# Nanobody design against a Desulfocurvibacter africanus response regulator

The target comes from a Desulfocurvibacter africanus response regulator with CheY-like receiver and winged-helix DNA-binding domains.

Target sequence: MSDKPVCFVIEDEPIYVAIITEVLEKMNYQTVAAHSEKEAMSLLPRIDPALIVVDMHLHGRPRGLEIIRIIRGRSKRLGSVPIIGVSAADLCDLRPAGGNAEMNAFVSKLHLVQGLAEAVQKVA

Starting nanobody, numbered sequentially: QVQLQESGGGLVQAGGSLRLSCAVSGIILSDSSMYWYRQAPGKQRELVAIIRESNKALYADSAKGRFTISRDNTKNTVYLQMDNLKPEDTAVYYCNANGNFLEYWGQGTQVTVSS

The predicted pose of the binder on its target:
Amino acid sequence: MSDKPVCFVIEDEPIYVAIITEVLEKMNYQTVAAHSEKEAMSLLPRIDPALIVVDMHLHGRPRGLEIIRIIRGRSKRLGSVPIIGVSAADLCDLRPAGGNAEMNAFVSKLHLVQGLAEAVQKVA
Amino acid sequence: QVQLQESGGGLVQAGGSLRLSCAVSGIILSDSSMYWYRQAPGKQRELVAIIRESNKALYADSAKGRFTISRDNTKNTVYLQMDNLKPEDTAVYYCNANGNFLEYWGQGTQVTVSS
Repeated sequence: MSDKPVCFVIEDEPIYVAIITEVLEKMNYQTVAAHSEKEAMSLLPRIDPALIVVDMHLHGRPRGLEIIRIIRGRSKRLGSVPIIGVSAADLCDLRPAGGNAEMNAFVSKLHLVQGLAEAVQKVA
Repeated sequence: QVQLQESGGGLVQAGGSLRLSCAVSGIILSDSSMYWYRQAPGKQRELVAIIRESNKALYADSAKGRFTISRDNTKNTVYLQMDNLKPEDTAVYYCNANGNFLEYWGQGTQVTVSS
């Protein structure tokens, strides 16, 4: 099996999963993707992620912060794993004072290739 | 210096077709993933299609079955064939390249689909 660290990607749109995967694989990660919150919760016990990327909106609903809180609550290890949030918005409206404490970086989907690479370097 | 130049946009009636071209210089096209984005008036820019280094193509749901991304490495050019166009496809279309985690953008080409 690969010695590459695992990034867990939670994103409902396959085309964004493909971009995120391409960036992370070029940075020497392997990826595991969940396309829904339910799938993410099913997969999470079977993986040991070194990094998590979460779409702040799944199926058009602003579920990202709640998903992050659930993940952080699963174990001490997951409580400290780097988490990067991504969003389609031009401006990050998900930077309320309380919300930023749960994710380690935020990336706009408009600049996903460069922004995700920079965020990974910052948090990993 | 990396340069991307889109062409092939214009006005077309619904149900019609257009082929967009993106001429690329300053990078080796066969080693790059290439992207088409679009931005409709008042909307956020959205990803339409990607062609990976492996030539695997992926599409947004709105484009599946109607659009085809391809490339010609001998001409250093990426194409977006758009068929069965709808008024909601009206947008500025942008070519985008990924080189060493740097993003390069073209100037965009306007596509207008009338009913």

All structures and binding outcomes here are computed, not measured.

## Design 1

Should E53Q+N98R be adopted, the target is predicted to be held more weakly. Neither the starting nanobody nor this CDR2 and CDR3 variant docks convincingly, so contacts cannot explain the decline. The start remains the running best.

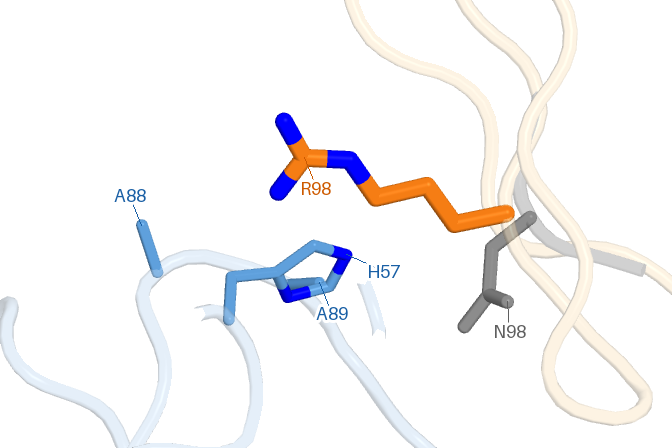
N98R near target H57, A88 and A89, old binder overlaid on the new pose, with the old side chain gray, the new orange and the target blue. Throughout, dashed lines are the polar contacts of just the one model drawn; the discussion ignores those that don't recur across predictions.

## Design 2

Introduced into the running best, Y35I+E53Q produces essentially no change in predicted binding. I35 in CDR1 grazes target V113 and Q53 hydrogen-bonds to target K26, but these contacts bring no clear benefit. Neither replacement is kept.

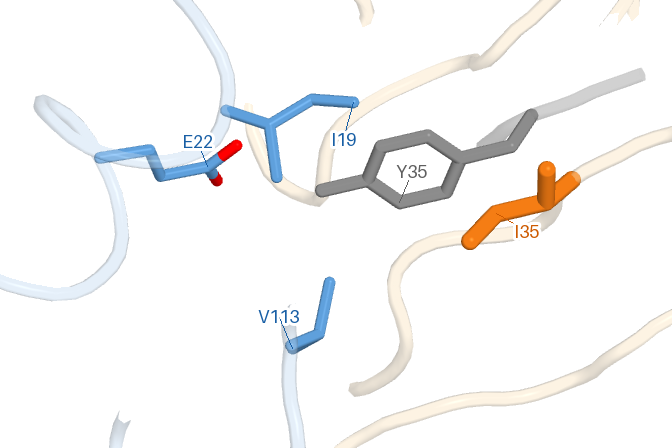
Y35I with target I19, E22 and V113.

## Design 3

Predicted binding verdict for R52L+E103Y: improved. The nanobody now has a credible pose. L52 in CDR2 rests against target E22, while Y103 in CDR3 lies against target H111 and Q114 and hydrogen-bonds to the G115 backbone. Trading charges for hydrophobic surface may ease burial at the interface. Both replacements carry forward.

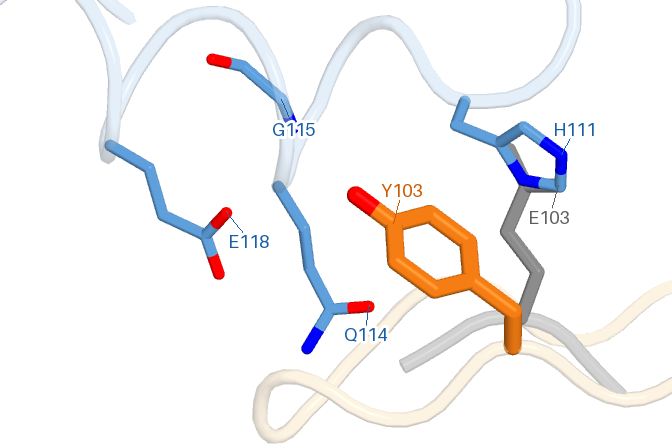
E103Y with target H111, Q114, G115 and E118, old binder overlaid on the new pose.

## Design 4

L29V+M34F+L58E+Y103Q yields a tighter predicted binder and becomes the running best. Positions 29 and 34 stay off the target, and E58 meets target I15 and A18 as the leucine did. Q103 trades the tyrosine's contacts for target V113.

Binder S33 and the E53 backbone gain hydrogen bonds to target E22, and Y35 reaches V113. These may outweigh the loss of binder Y37's bonds to the target's K109 and L110 backbone.

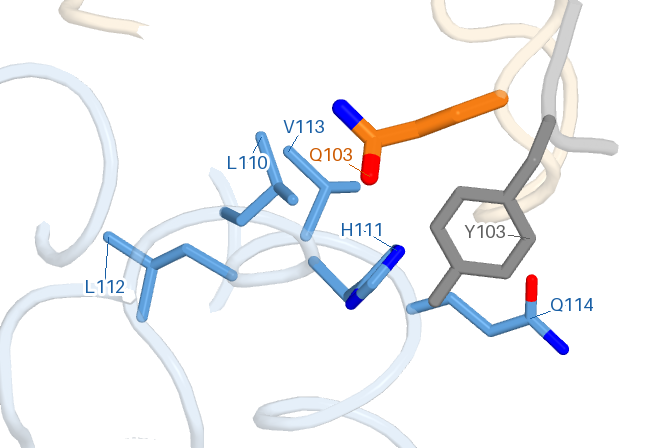
Y103Q with target L110 through Q114, old binder overlaid on the new pose.

## Design 5

The next change is N98S+L102I, and the predicted outcome is a large improvement. Both CDR3 replacements are kept, although the contacts don't explain the gain. S98 touches target V113 more lightly than asparagine did, I102 loses a faint contact with target Q114, and binder Y37, R45 and W105 leave target L110.

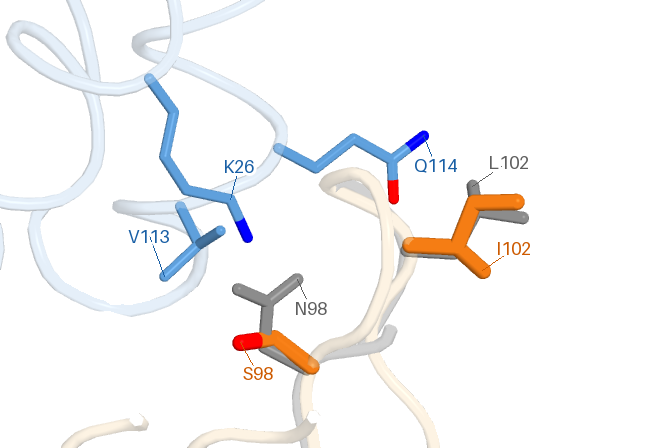
N98S and L102I with target K26, V113 and Q114.

## Design 6

Think of S98G+F101E as a major downgrade to predicted binding. Position 98 still grazes target V113. Binder F101, however, had nestled among target V23, K26, M27 and A117, whereas glutamate only brushes Q114. A carboxylate suits that largely nonpolar patch poorly, though glycine may also loosen the loop. Design 5 stands.

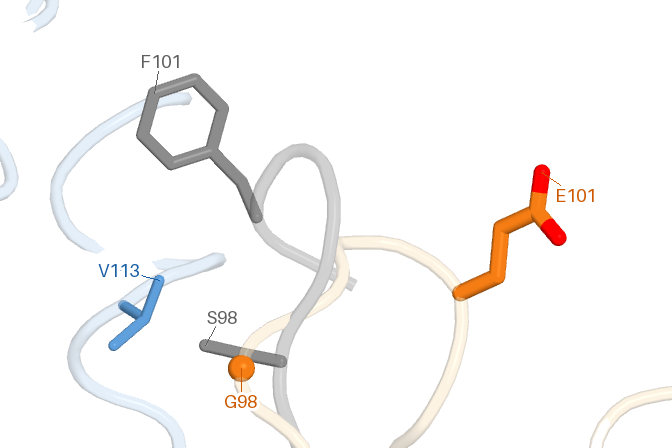
F101E and S98G with target V113, old binder overlaid on the new pose.

## Design 7

With S33L+Y35E+Y59I+F101Y, the target is expected to be held far more weakly. L33 swaps the hydrogen bond to target E22 for contact with V113. E35 scarcely reaches target I19, which the tyrosine covered, and position 59 still skims target I15. Y101 retains only target A117, so the patch may not accommodate even an added hydroxyl. Nothing is kept.

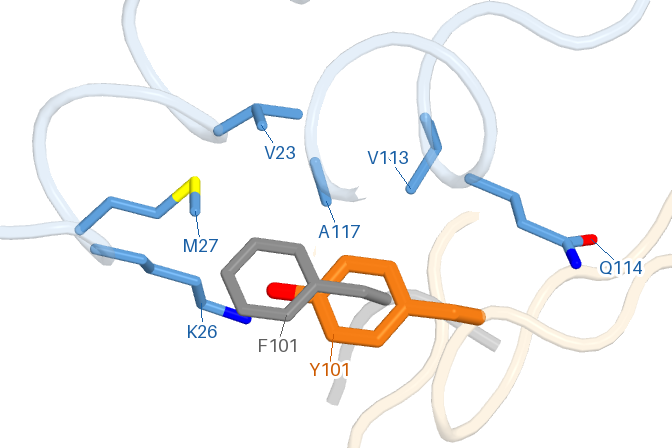
F101Y with target V23, K26, M27, V113, Q114 and A117.

## Design 8

In the running best, S33G+Y35V+Y59T+F101I produces a large loss in predicted binding and is discarded. The pose shifts: G33 and V35 lose the target, T59 stays marginal, and I101 leaves the nonpolar patch for target Q114. Binder Y37 bonds to the target's L110 backbone again, apparently without making up for the lost anchors.

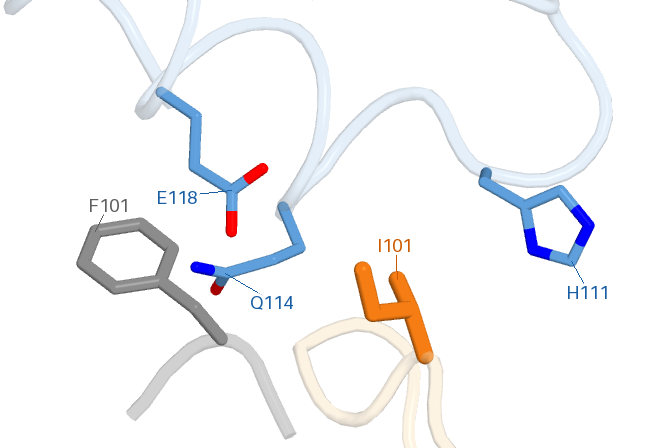
F101I with target H111, Q114 and E118, old binder overlaid on the new pose.

## Design 9

Predicted verdict for S54K+G99F: improved. Binder S54 only brushed target E22, and neither K54 nor F99 contacts the target consistently. Binder Y35 also lets go of target V113. The benefit may be indirect, perhaps through loop shape or a more favorable charge near E22. This becomes the running best.

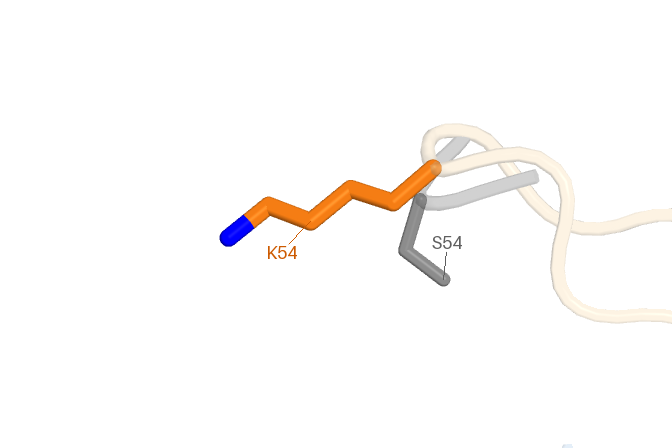
S54K, with no target residue close enough to draw.

## Design 10

Applied to this binder, S33N+Y59V yields a looser predicted complex and is dropped. N33 still hydrogen-bonds to target E22, and V59 skims target I15 as tyrosine did. The binder's E53 backbone loses its bond to E22, however, suggesting that the longer asparagine disturbs the arrangement around that glutamate.

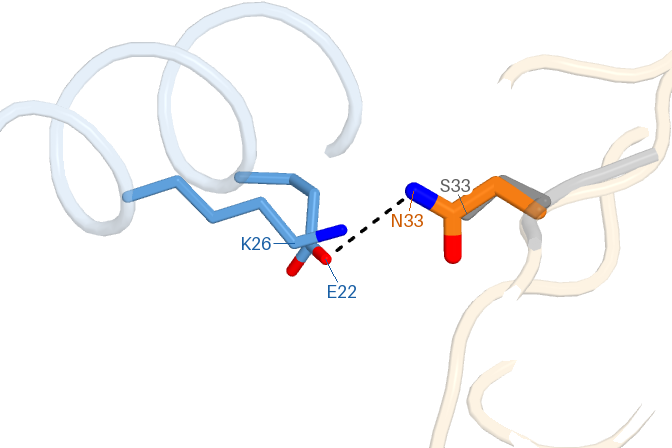
S33N with target E22 and K26.

## Design 11

The change is Y35W+L52M, and the computed outcome is a steep decline. W35 adds target V113 to its I19 contact, and M52 meets target A18 and E22 as leucine did. But the binder loses the E53 backbone bond to E22, along with the S98 contact and Q103 hydrogen bond at V113. The bulkier ring may push its neighbors away. Design 9 stays.

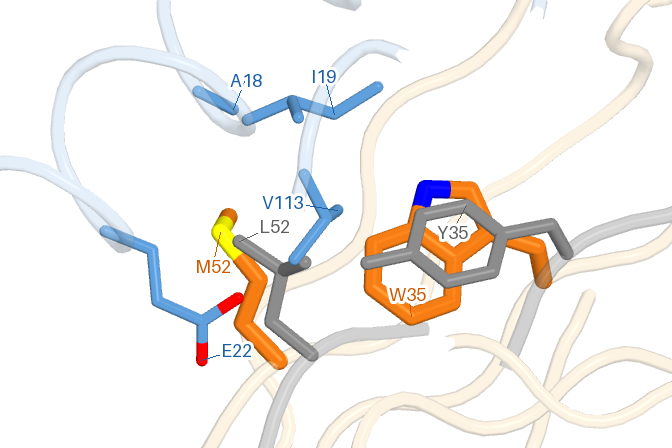
Y35W and L52M with target A18, I19, E22 and V113.

## Design 12

L52H+S98M+F101I+Q103D amounts to a severe downgrade in predicted binding, so it is set aside. H52 hydrogen-bonds to target E22 but leaves A18, and M98 extends from target V113 to E22 and K26. I101 keeps only target A117, while the shorter D103 loses the bond to the V113 backbone. The new contacts seem a poor exchange.

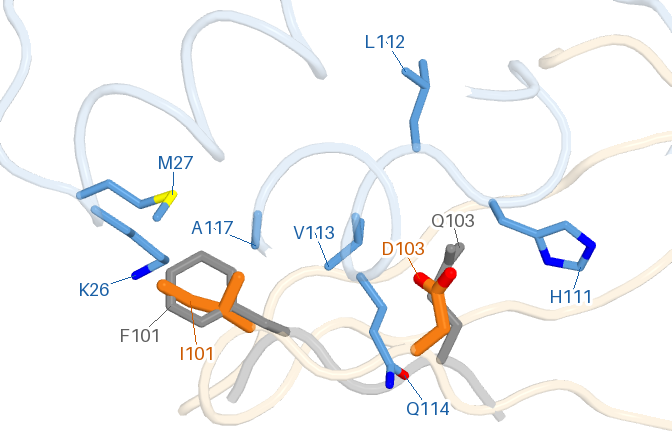
F101I and Q103D with target K26, M27, H111 through Q114, and A117.

## Design 13

Should S33L+I50R+S98G+F101L be adopted, the modelled hold on the target becomes much weaker, with no reliable pose left. Binder I50 had covered target I15 and I19, an unwelcoming surface for arginine. The serine that bonded to target E22 and the ring at 101 go too, so no single cause can be assigned. The running best is unchanged.

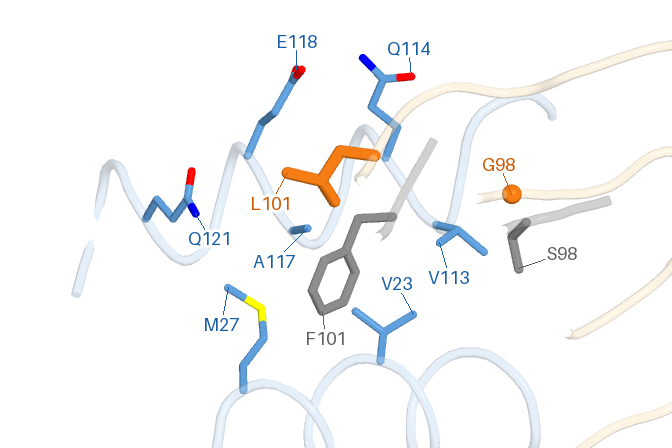
F101L and S98G overlaid on the earlier pose, with target V23, M27, V113, Q114, A117, E118 and Q121.

## Design 14

Y35H+L52M+Y59N+F101V produces a large loss in computed binding and is not kept. H35, M52 and N59 retain their predecessors' partners, while the smaller V101 no longer reaches target M27. The binder's hydrogen bonds from E53 to target E22 and from Q103 to target V113 disappear. Binder D61 also approaches target E13, a potentially repulsive pairing.

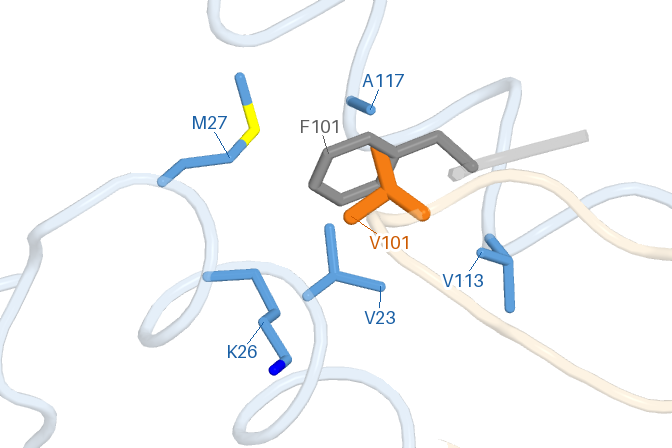
F101V with target V23, K26, M27, V113 and A117.

## Design 15

Predicted verdict for S33N+Y35F: worsened, so both are dropped. F35 still covers target I19 and N33 still bonds to target E22. As in design 10, asparagine at 33 coincides with losing the binder's E53 backbone bond to E22. Here Q103 also loses its bond to the target's V113 backbone.

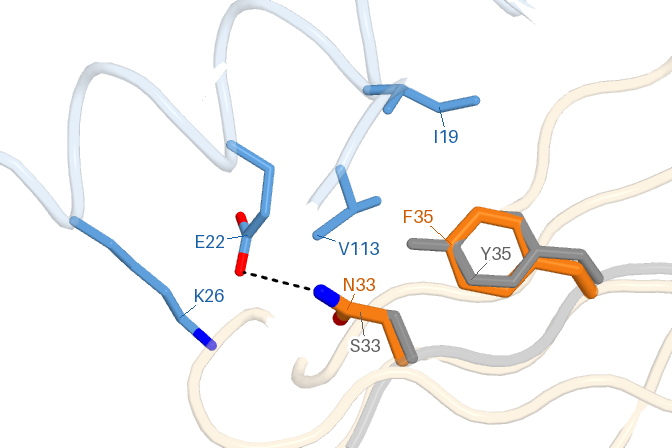
Y35F and S33N with target I19, E22, K26 and V113.

## Design 16

I28L+E53I+N55G+Q103E yields a much looser predicted binder and is rejected. Positions 28 and 55 remain off the target. I53 keeps the backbone bond to target E22 and removes a like-charge pairing with it, but forfeits the salt bridge to target K26. E103 keeps its V113 contacts and adds target H111 and Q114. The lost salt bridge, or a carboxylate placed against target backbone, could explain the drop.

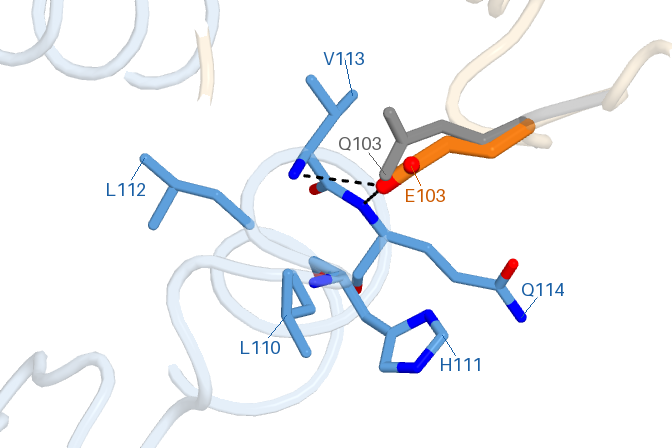
Q103E with target L110 through Q114.

## What this target wants from a binder

Design 9 is the overall best, with far stronger predicted binding than the start and a confidently modelled interface. It carries L29V+M34F+R52L+S54K+L58E+N98S+G99F+L102I+E103Q.

Final sequence: QVQLQESGGGLVQAGGSLRLSCAVSGIIVSDSSFYWYRQAPGKQRELVAIILEKNKAEYADSAKGRFTISRDNTKNTVYLQMDNLKPEDTAVYYCNASFNFIQYWGQGTQVTVSS

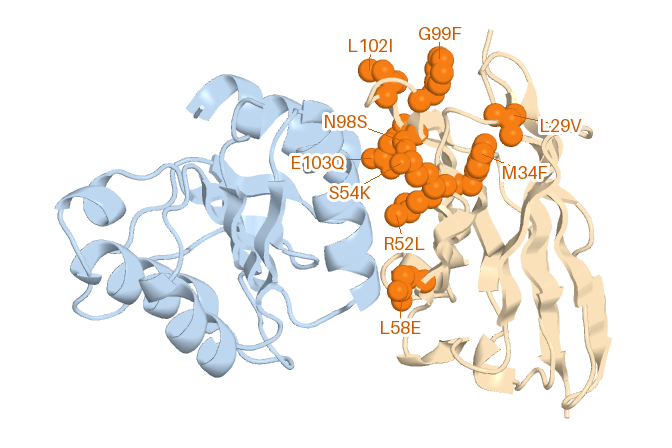
The final complex, target pale blue and binder pale orange, with side chains that differ from the start as orange spheres.

The predictions favor nonpolar cover for the target's helical face: binder L47 on I15 and Y16, I50 on I15 and I19, Y35 on I19, and L52 on A18 and E22. Binder E58 also leans on I15. At 101 they favor phenylalanine, set among target V23, K26, M27 and A117. Every design that replaces it fares far worse, though always with other replacements alongside.

The favored polar contacts are precise. Binder S33 and the E53 backbone bond to target E22, and the E53 carboxylate pairs with K26. At target V113, a small serine fits binder position 98, and a neutral glutamine at 103 bonds to the backbone.

Since no replacement is tested alone, the cautions are inferences. Avoid charge at binder positions 35, 50 and 101, acids at 103, and extra bulk at 33, 35 or 98. Above all, the predictions favor preserving the contacts around target E22, K26 and V113 over adding new ones.